# Nanobody variants against a Psychrobacillus soli transcriptional repressor

Target, the repressor or one domain of it: MSMMLQDRMNEISQVVIKKGYKMTVQRKITVQIFLEHPNGHLSSKEVYFLAKVKYPDVGIATIYRNLDLLTKIHIIEKTNFGNRLSFFDLCNEK

Starting nanobody: DVQLVESGGGLVQPGGSLRLSCAASESIFRGNNMAWYRQGPGEQRELVAVIITDGRTVYADSVKGRFTISRDNAKNMVYLLMSNLRPEDTAVYYCNRVGGGPWGQGTQVTVSS

Co-folded model of the target and the binder:
């Protein structure tokens, strides 16, 4: 039942590589979290907690850097609500 | 129309214990990872604990070893057992699905110094 998610992961991975970046394990985990939460506006802390379930040794700084990168290359979108509240969503392919 | 109801808060002395409950609508609860958050005076709401649909848990460092999150999938309930409470645990506690929408009113926990 993850065949559609795997196809989407492969598409995203090719975008990352085409932009000149490696698809590291932690970056792949970060993308997987968004694919598994298509309806959720995820905060950076929520992404970090979910990442620790999959990879307990992951550091928070690594997750924040991946969020920044994936936002910069338009894999995910960051929405700001006031100065202290930011949420991330997976961008549509269209 | 009520989607999240938190309860179980109150006044407690340092070192005390409380058990918070969260009744969630099926649409919020079913198939979703659930979490407890808290918001102290003048602070942002912070993530306290997450429980995955398969029962795995993750905790904020500040509560690890003292708090236990659990879920009852048959009743659409999430719980937070808080032990060895400290004044800095004083906050309004909220539950929601991870990546959630509307918030409940929360339940106040006050730990006297």
């Amino acid at each position: 039942m993850s065949m559609m998610l795997q196809d989407r992961m492969n598409e995203i991975s090719q975008v990352v590589i085409k932009k000149g970046y490696k698809m590291t394990v932690q970056r792949k985990i970060t993308v997987q979290i968004f694919l598994e939460h298509p309806n959720g506006h995820l905060s950076s802390k929520e992404v970090y907690f979910l990442a620790k379930v999959k990879y307990p040794d992951v550091g928070i700084a690594t997750i924040y850097r991946n969020l920044d990168l994936l936002t910069k290359i338009h894999i995910i979108e960051k929405t700001n609500f006031g100065n202290r509240l930011s949420f991330f969503d997976l961008c549509n392919e269209k | 129309d009520v989607q999240l109801v938190e309860s179980g808060g109150g006044l407690v002395q340092p070192g005390g214990s409380l058990r918070l409950s969260c009744a969630a609508s099926e649409s919020i609860f079913r198939g979703n990872n659930m979490a407890w958050y808290r918001q102290g005076p003048g602070e942002q709401r912070e993530l306290v604990a997450v429980i995955i649909t398969d029962g795995r848990t993750v905790y904020a460092d500040s509560v690890k070893g003292r708090f236990t999150i659990s879920r009852d999938n048959a009743k659409n309930m999430v719980y937070l057992l808080m032990s060895n409470l400290r004044p800095e645990d004083t906050a309004v506690y909220y539950c929601n699905r991870v990546g959630g929408g509307p918030w409940g009113q929360g339940t106040q926990v006050t730990v006297s110094s």

The site centers on a target helix bearing Lys45, Glu46, Phe49, Leu50, Lys52 and Val53, beside a loop running from His37 to Leu42. Numbering is sequential along each chain, with no antibody scheme applied.

All complexes here are computed models, so every structure and binding outcome is a prediction rather than a measurement. Each variant changes the nanobody and is compared with the reference, the best design so far.

## Arginine 56 to proline, valine 58 to tryptophan, glycine 99 to arginine

In CDR2, Arg56 rests on target Val53, and Val58 on Phe49, Lys52 and Val53. The backbone of CDR3 Gly99 hydrogen bonds to target Glu46. The combination is predicted to be very harmful. No reliable pose emerges, and the damage cannot be assigned to one change.

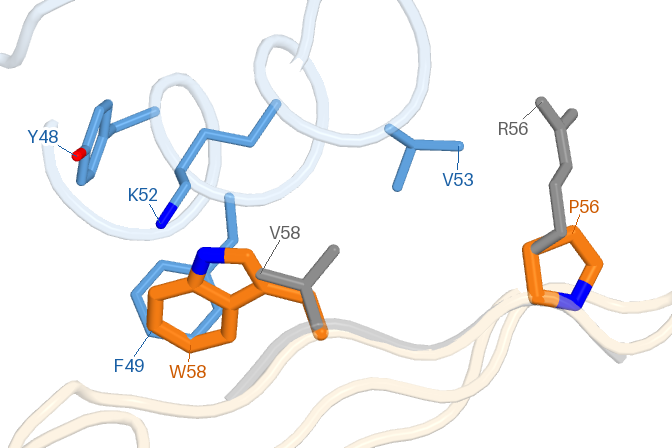
Arginine 56 to proline and valine 58 to tryptophan on the reference pose, with old side chains gray, new ones orange, and target Phe49, Lys52 and Val53 blue. Dashes in these pictures mark polar contacts in a single prediction; a bond that most other predictions lack is treated as absent in the text.

## Asparagine 33 to aspartate

Asn33, in CDR1, hydrogen bonds to target His37. The change is predicted to be helpful and enters the reference. Aspartate keeps the bond, so the contacts alone do not explain the gain.

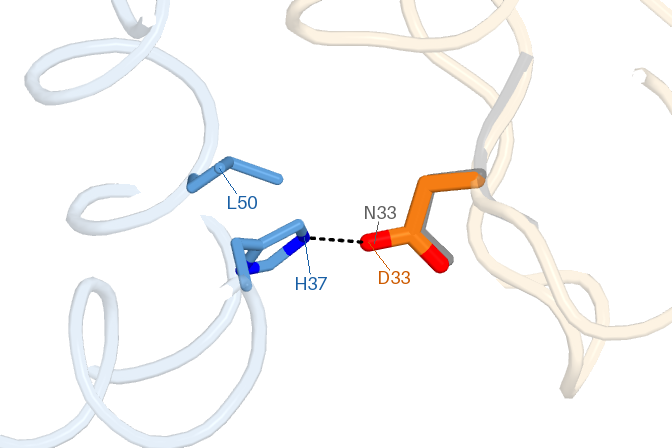
Asparagine 33 to aspartate, with target His37 and Leu50.

## Valine 50 to methionine, isoleucine 52 to tyrosine, valine 98 to tyrosine

CDR2 Val50 touches target Phe49, Ile52 touches Val53, and CDR3 Val98 meets Glu46 and Leu50. Together the changes are predicted to be strongly harmful, leaving no trustworthy complex. Every replacement is larger, so crowding is plausible.

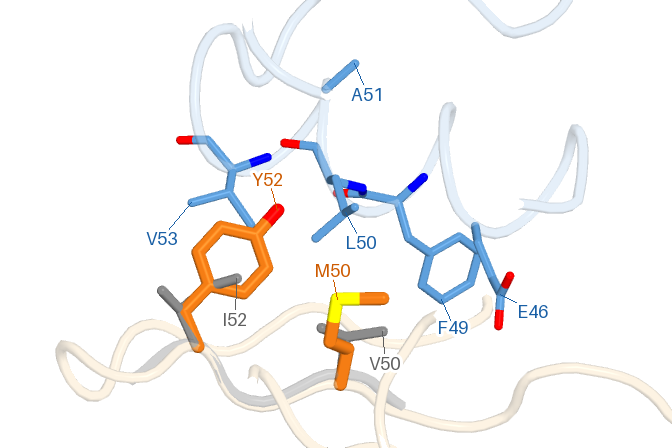
Valine 50 to methionine and isoleucine 52 to tyrosine on the reference pose, with target Phe49, Leu50 and Val53.

## Valine 58 to tyrosine

Val58 lies against target Phe49, Lys52 and Val53. Tyrosine is predicted to be helpful and is carried forward.

Tyr58 contacts Phe49 and Lys52, and its ring probably suits both the phenyl group and the lysine's hydrocarbon stem. Elsewhere, nanobody Asp33 reaches target Leu50 and Ala60 reaches Phe49. Nanobody Lys64 also no longer sits near the like charge of target Lys52.

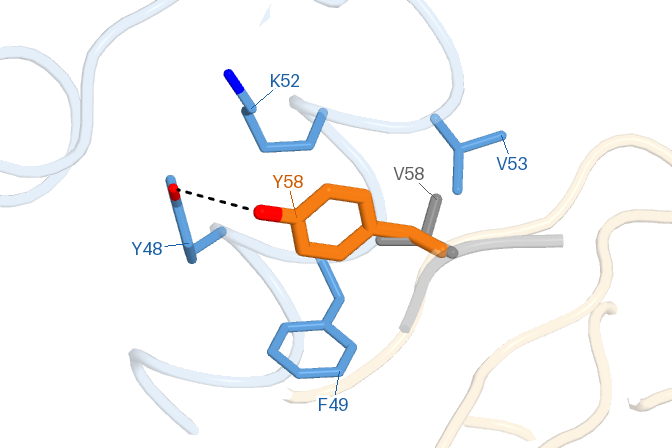
Valine 58 to tyrosine, with target Phe49, Lys52 and Val53.

## Isoleucine 52 to valine, threonine 57 to serine, tyrosine 59 to methionine

Within CDR2, Ile52 leans on target Val53, while Thr57 only grazes Val53 and Tyr59 only grazes Phe49. The set is predicted to be helpful, and all three changes join the reference.

The new residues touch the same partners. Nanobody Val50 gains target Leu50, while Val98 loses it and Gly99 gives up its bond to Glu46. The nanobody may settle slightly differently, but no single change can be credited.

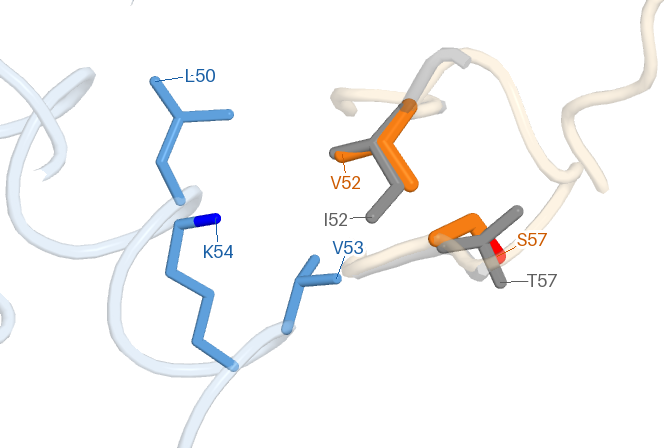
Isoleucine 52 to valine and threonine 57 to serine, with target Leu50, Val53 and Lys54.

## Valine 52 to methionine, tyrosine 58 to glutamate, valine 98 to glutamate

Val52 contacts target Val53, Tyr58 covers Phe49 and Lys52, and Val98 now sits against His37 and Glu46. This variant is predicted to be very harmful, and its placement is uncertain. Losing the ring and putting an acid near target Glu46 could both contribute.

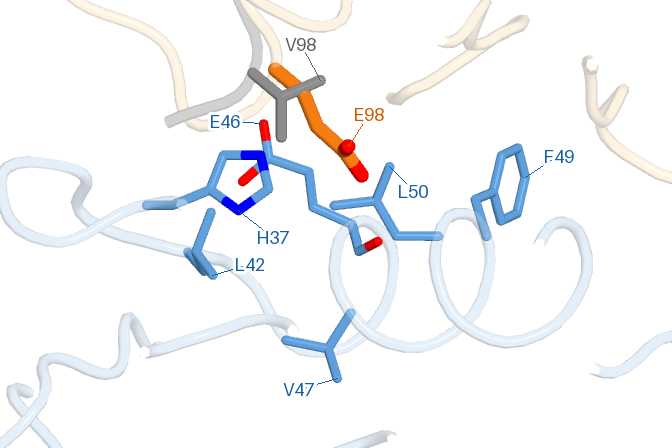
Valine 98 to glutamate on the reference pose, with target His37, Leu42 and Glu46.

## Aspartate 33 to leucine, valine 52 to leucine, arginine 56 to tyrosine

Asp33 bonds to target His37 and touches Leu50. Val52 and Arg56 both meet target Val53, and Arg56 also hydrogen bonds to its backbone. The three changes are predicted to be severely harmful, with no dependable pose. Leu33 cannot make a side-chain hydrogen bond, though its share of the loss is unknown.

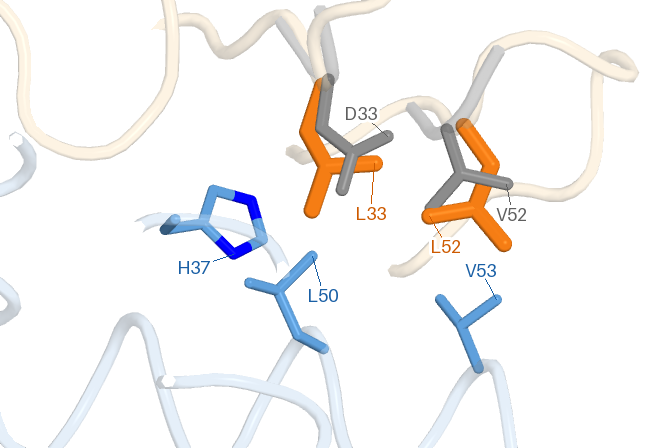
Aspartate 33 to leucine and valine 52 to leucine on the reference pose, with target His37, Leu50 and Val53.

## Aspartate 33 to serine, arginine 56 to tyrosine, valine 98 to serine

On the target, Asp33 engages His37 and Leu50, Arg56 holds Val53, and Val98 meets His37 and Glu46. The group is predicted to be very harmful. The model finds no convincing pose, so the contacts offer no explanation.

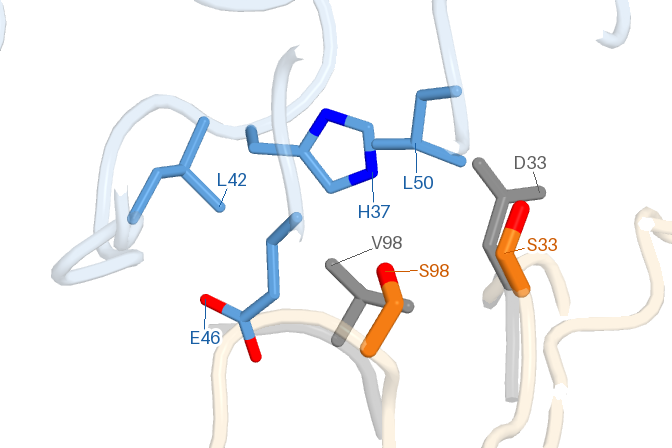
Aspartate 33 to serine and valine 98 to serine on the reference pose, with target His37, Glu46 and Leu50.

## Tyrosine 58 to leucine

Tyr58 lies across target Phe49 and Lys52. Leucine is predicted to be harmful. It keeps both partners, but nanobody Val50 loses target Leu50. A branched side chain probably fits this surface less well than tyrosine's flat ring.

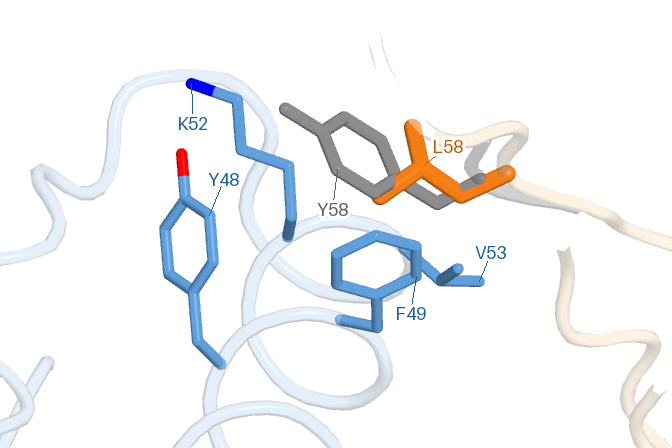
Tyrosine 58 to leucine, with target Phe49 and Lys52.

## Aspartate 33 to serine

Asp33 hydrogen bonds to target His37 and contacts Leu50. Serine is predicted to be harmless, with no clear gain, so the reference keeps aspartate.

Ser33 retains the His37 bond without reaching Leu50, suggesting that negative charge is not essential. The earlier loss in the variant containing Ser33 therefore more likely involves Tyr56 or Ser98.

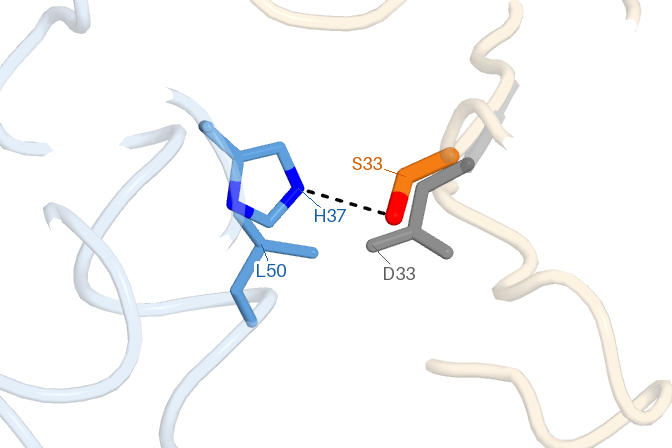
Aspartate 33 to serine, with target His37 and Leu50.

## Aspartate 33 to asparagine, valine 52 to threonine, tyrosine 58 to asparagine

Asp33 meets target His37 and Leu50, Val52 meets Val53, and Tyr58 meets Phe49 and Lys52. In combination, the changes are predicted to be strongly harmful.

Asn33 and Thr52 keep those contacts, while Asn58 touches only Phe49. Poorer nonpolar packing may matter, as may undoing the earlier gain at position 33.

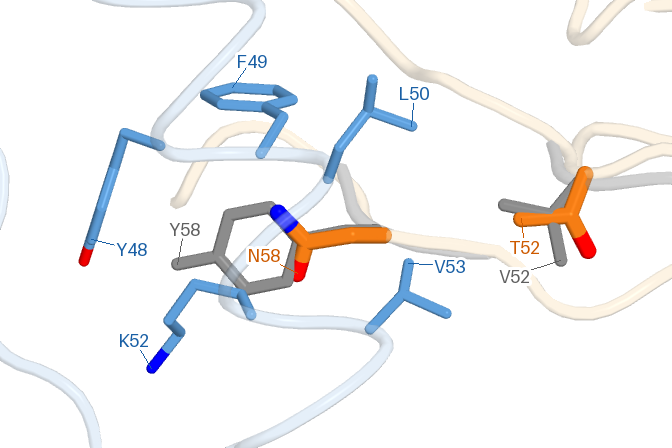
Tyrosine 58 to asparagine and valine 52 to threonine, with target Phe49, Lys52 and Val53.

## Glycine 99 to lysine

Gly99 now forms a backbone-to-backbone hydrogen bond with target His41. Lysine is predicted to be very harmful. It rests on target Asn39, the His41 bond disappears, and nanobody Val50 loses Leu50. A side chain here may prevent the two backbones from approaching closely.

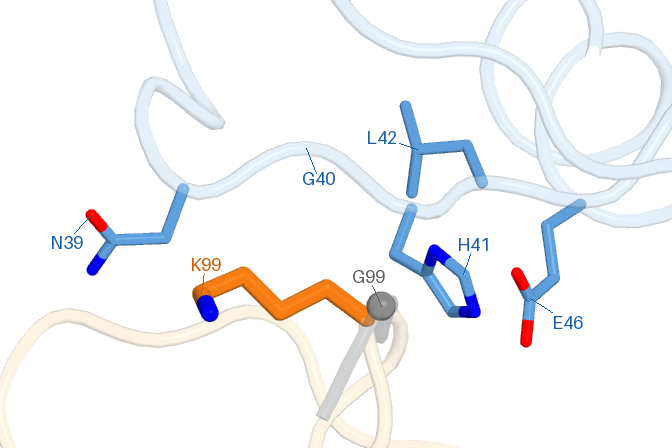
Glycine 99 to lysine, with target Asn39, His41 and Leu42.

## Valine 98 to aspartate

Val98 nestles against target His37 and Glu46. This change alone is predicted to be severely harmful, and no credible pose remains. Aspartate would replace nonpolar surface with a negative charge beside Glu46, a likely source of repulsion.

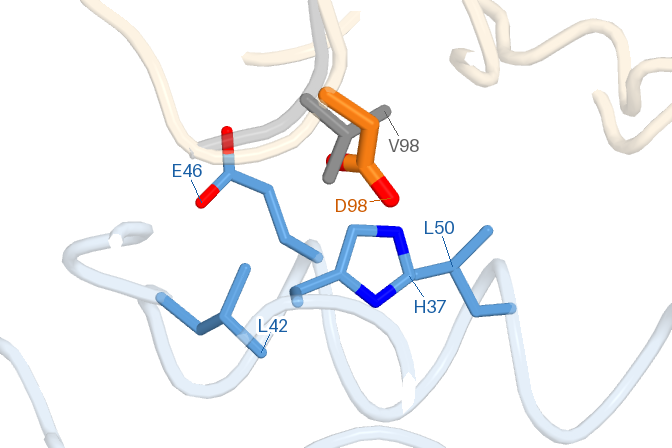
Valine 98 to aspartate on the reference pose, with target His37 and Glu46.

## Tyrosine 58 to tryptophan

Tyr58 rests on target Phe49 and Lys52. The prediction is that tryptophan is very harmful. It touches the same residues, so the contacts leave the loss unexplained. Its larger ring system may fit poorly, and being aromatic does not appear sufficient.

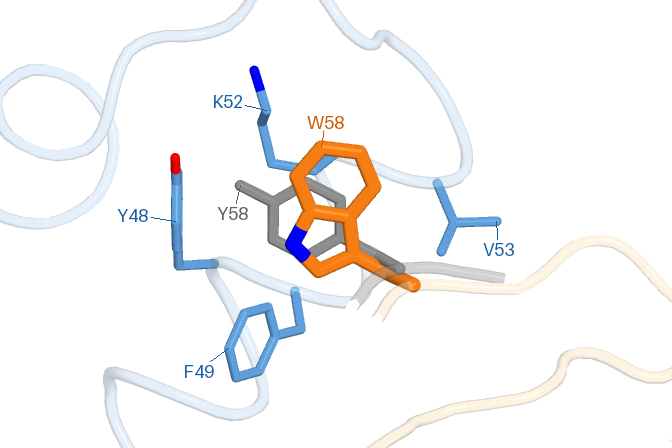
Tyrosine 58 to tryptophan, with target Tyr48, Phe49 and Lys52.

## Arginine 56 to leucine

Arg56 lies against target Val53 and hydrogen bonds to its backbone. Leucine is predicted to be harmless, scarcely differing from the reference, which retains arginine. Leu56 keeps the packing without the bond, so the bond and the positive charge both appear dispensable.

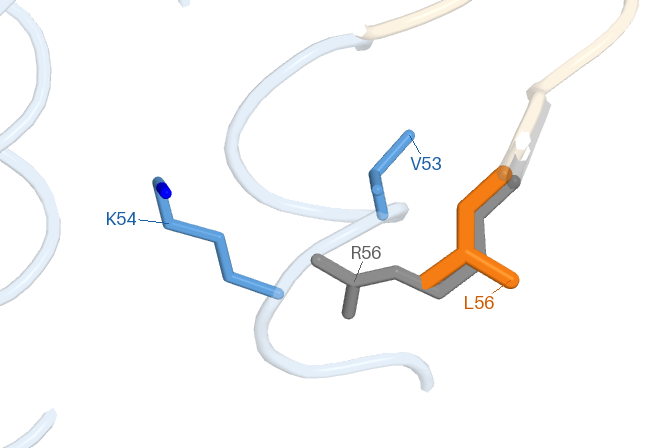
Arginine 56 to leucine, with target Val53 and Lys54.

## Glycine 99 to asparagine

The Gly99 backbone pairs with that of target His41. Asparagine is predicted to be harmful, though less so than lysine. It bonds to the backbone of target Gly40 and touches Leu42, but the His41 bond and the contact between nanobody Val50 and target Leu50 are lost. Again, adding a side chain seems to disturb the fit.

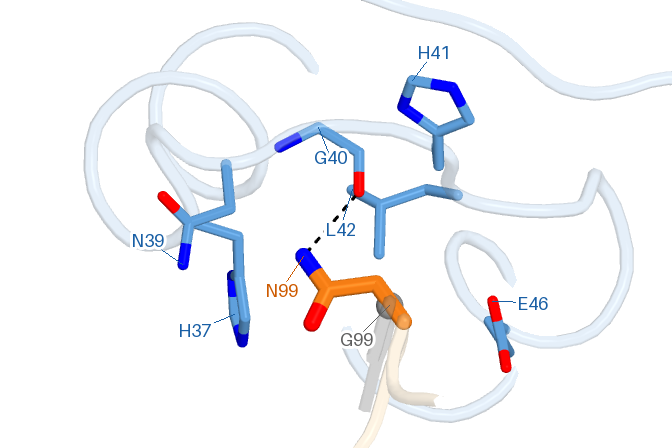
Glycine 99 to asparagine, with target Gly40, His41 and Leu42.

## Aspartate 33 to tryptophan

Asp33 bonds to target His37 beside Leu50. Tryptophan is predicted to be strongly harmful, with no reliable placement of the nanobody. Its bulk probably exceeds a space that accommodates asparagine, aspartate and serine.

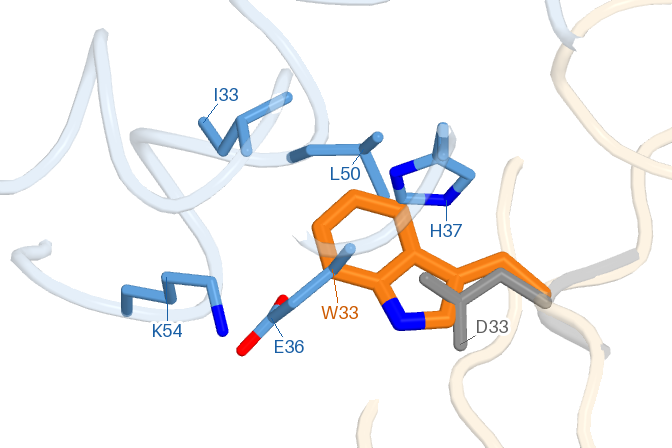
Aspartate 33 to tryptophan on the reference pose, with target His37, Leu50 and Lys54.

## Valine 50 to tyrosine

Val50 sits against target Phe49 and Leu50. Tyrosine is predicted to be very harmful, and the pose becomes uncertain. The ring likely crowds the helix, consistent with the loss in the earlier variant containing Met50.

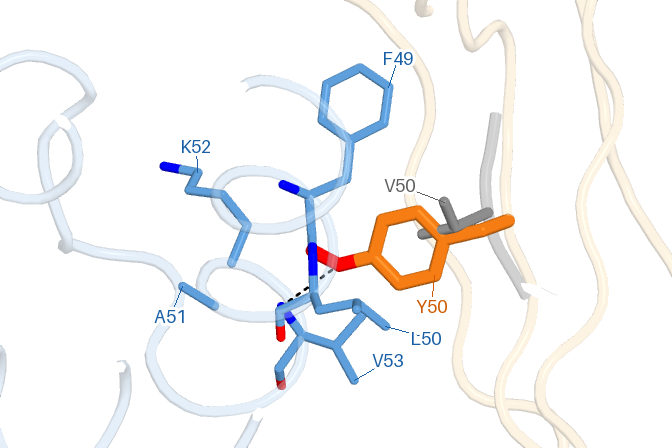
Valine 50 to tyrosine on the reference pose, with target Phe49, Leu50 and Val53.

## Tyrosine 58 to aspartate

Tyr58 spans target Phe49 and Lys52. Aspartate is predicted to be severely harmful. It forms a salt bridge with Lys52 but leaves Phe49, and nanobody Val50 loses target Leu50. The charge pair apparently cannot make up for the lost packing.

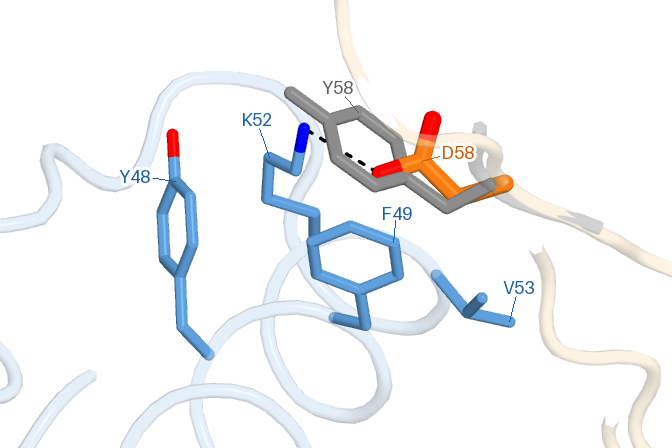
Tyrosine 58 to aspartate, with target Phe49 and Lys52.

## The overall best design

The best design carries Asp33, Val52, Ser57, Tyr58 and Met59. It is predicted to be far better than the starting nanobody, and its interface is modeled with confidence.

Final sequence: DVQLVESGGGLVQPGGSLRLSCAASESIFRGNDMAWYRQGPGEQRELVAVIVTDGRSYMADSVKGRFTISRDNAKNMVYLLMSNLRPEDTAVYYCNRVGGGPWGQGTQVTVSS

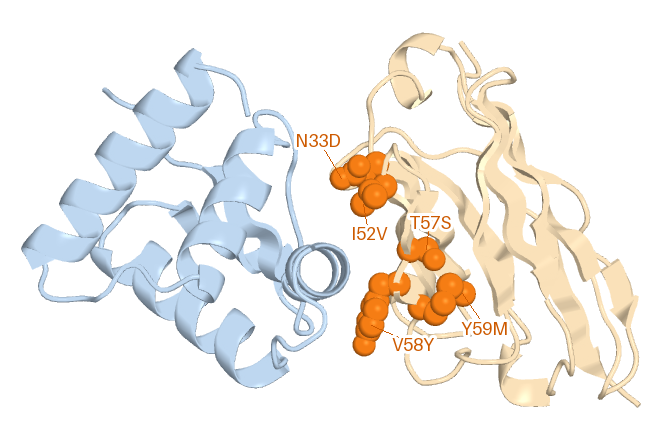
The final complex, with the target pale blue, the nanobody pale orange, and side chains that differ from the start as orange spheres.

## What this target wants from a binder

The predictions favor closely fitted nonpolar packing along the target helix. Compact nanobody Val50 covers target Phe49 and Leu50, and Val52 meets Val53. Tyrosine is the best residue tried at position 58, lying across target Phe49 and Lys52. Position 56 accepts arginine or leucine against target Val53.

Near the target loop, the models prefer a small polar residue at position 33 that bonds to His37, with aspartate and serine about equal. They also favor valine at 98, and glycine at 99 for its backbone bond to target His41.

The framework contributes contacts that no variant tests directly. Nanobody Tyr37 bonds to target Glu46, Leu47 lies on Lys45, Glu46 and Phe49, and Ala60 touches Phe49. Nanobody Gln44 bonds to the backbone of target Asn83 and rests on Leu85.

The predictions argue against large rings at nanobody positions 33 and 50, an acid at 98, and added side chains at 99. At 58, they disfavor trading tyrosine for a larger ring, a leucine or a salt bridge.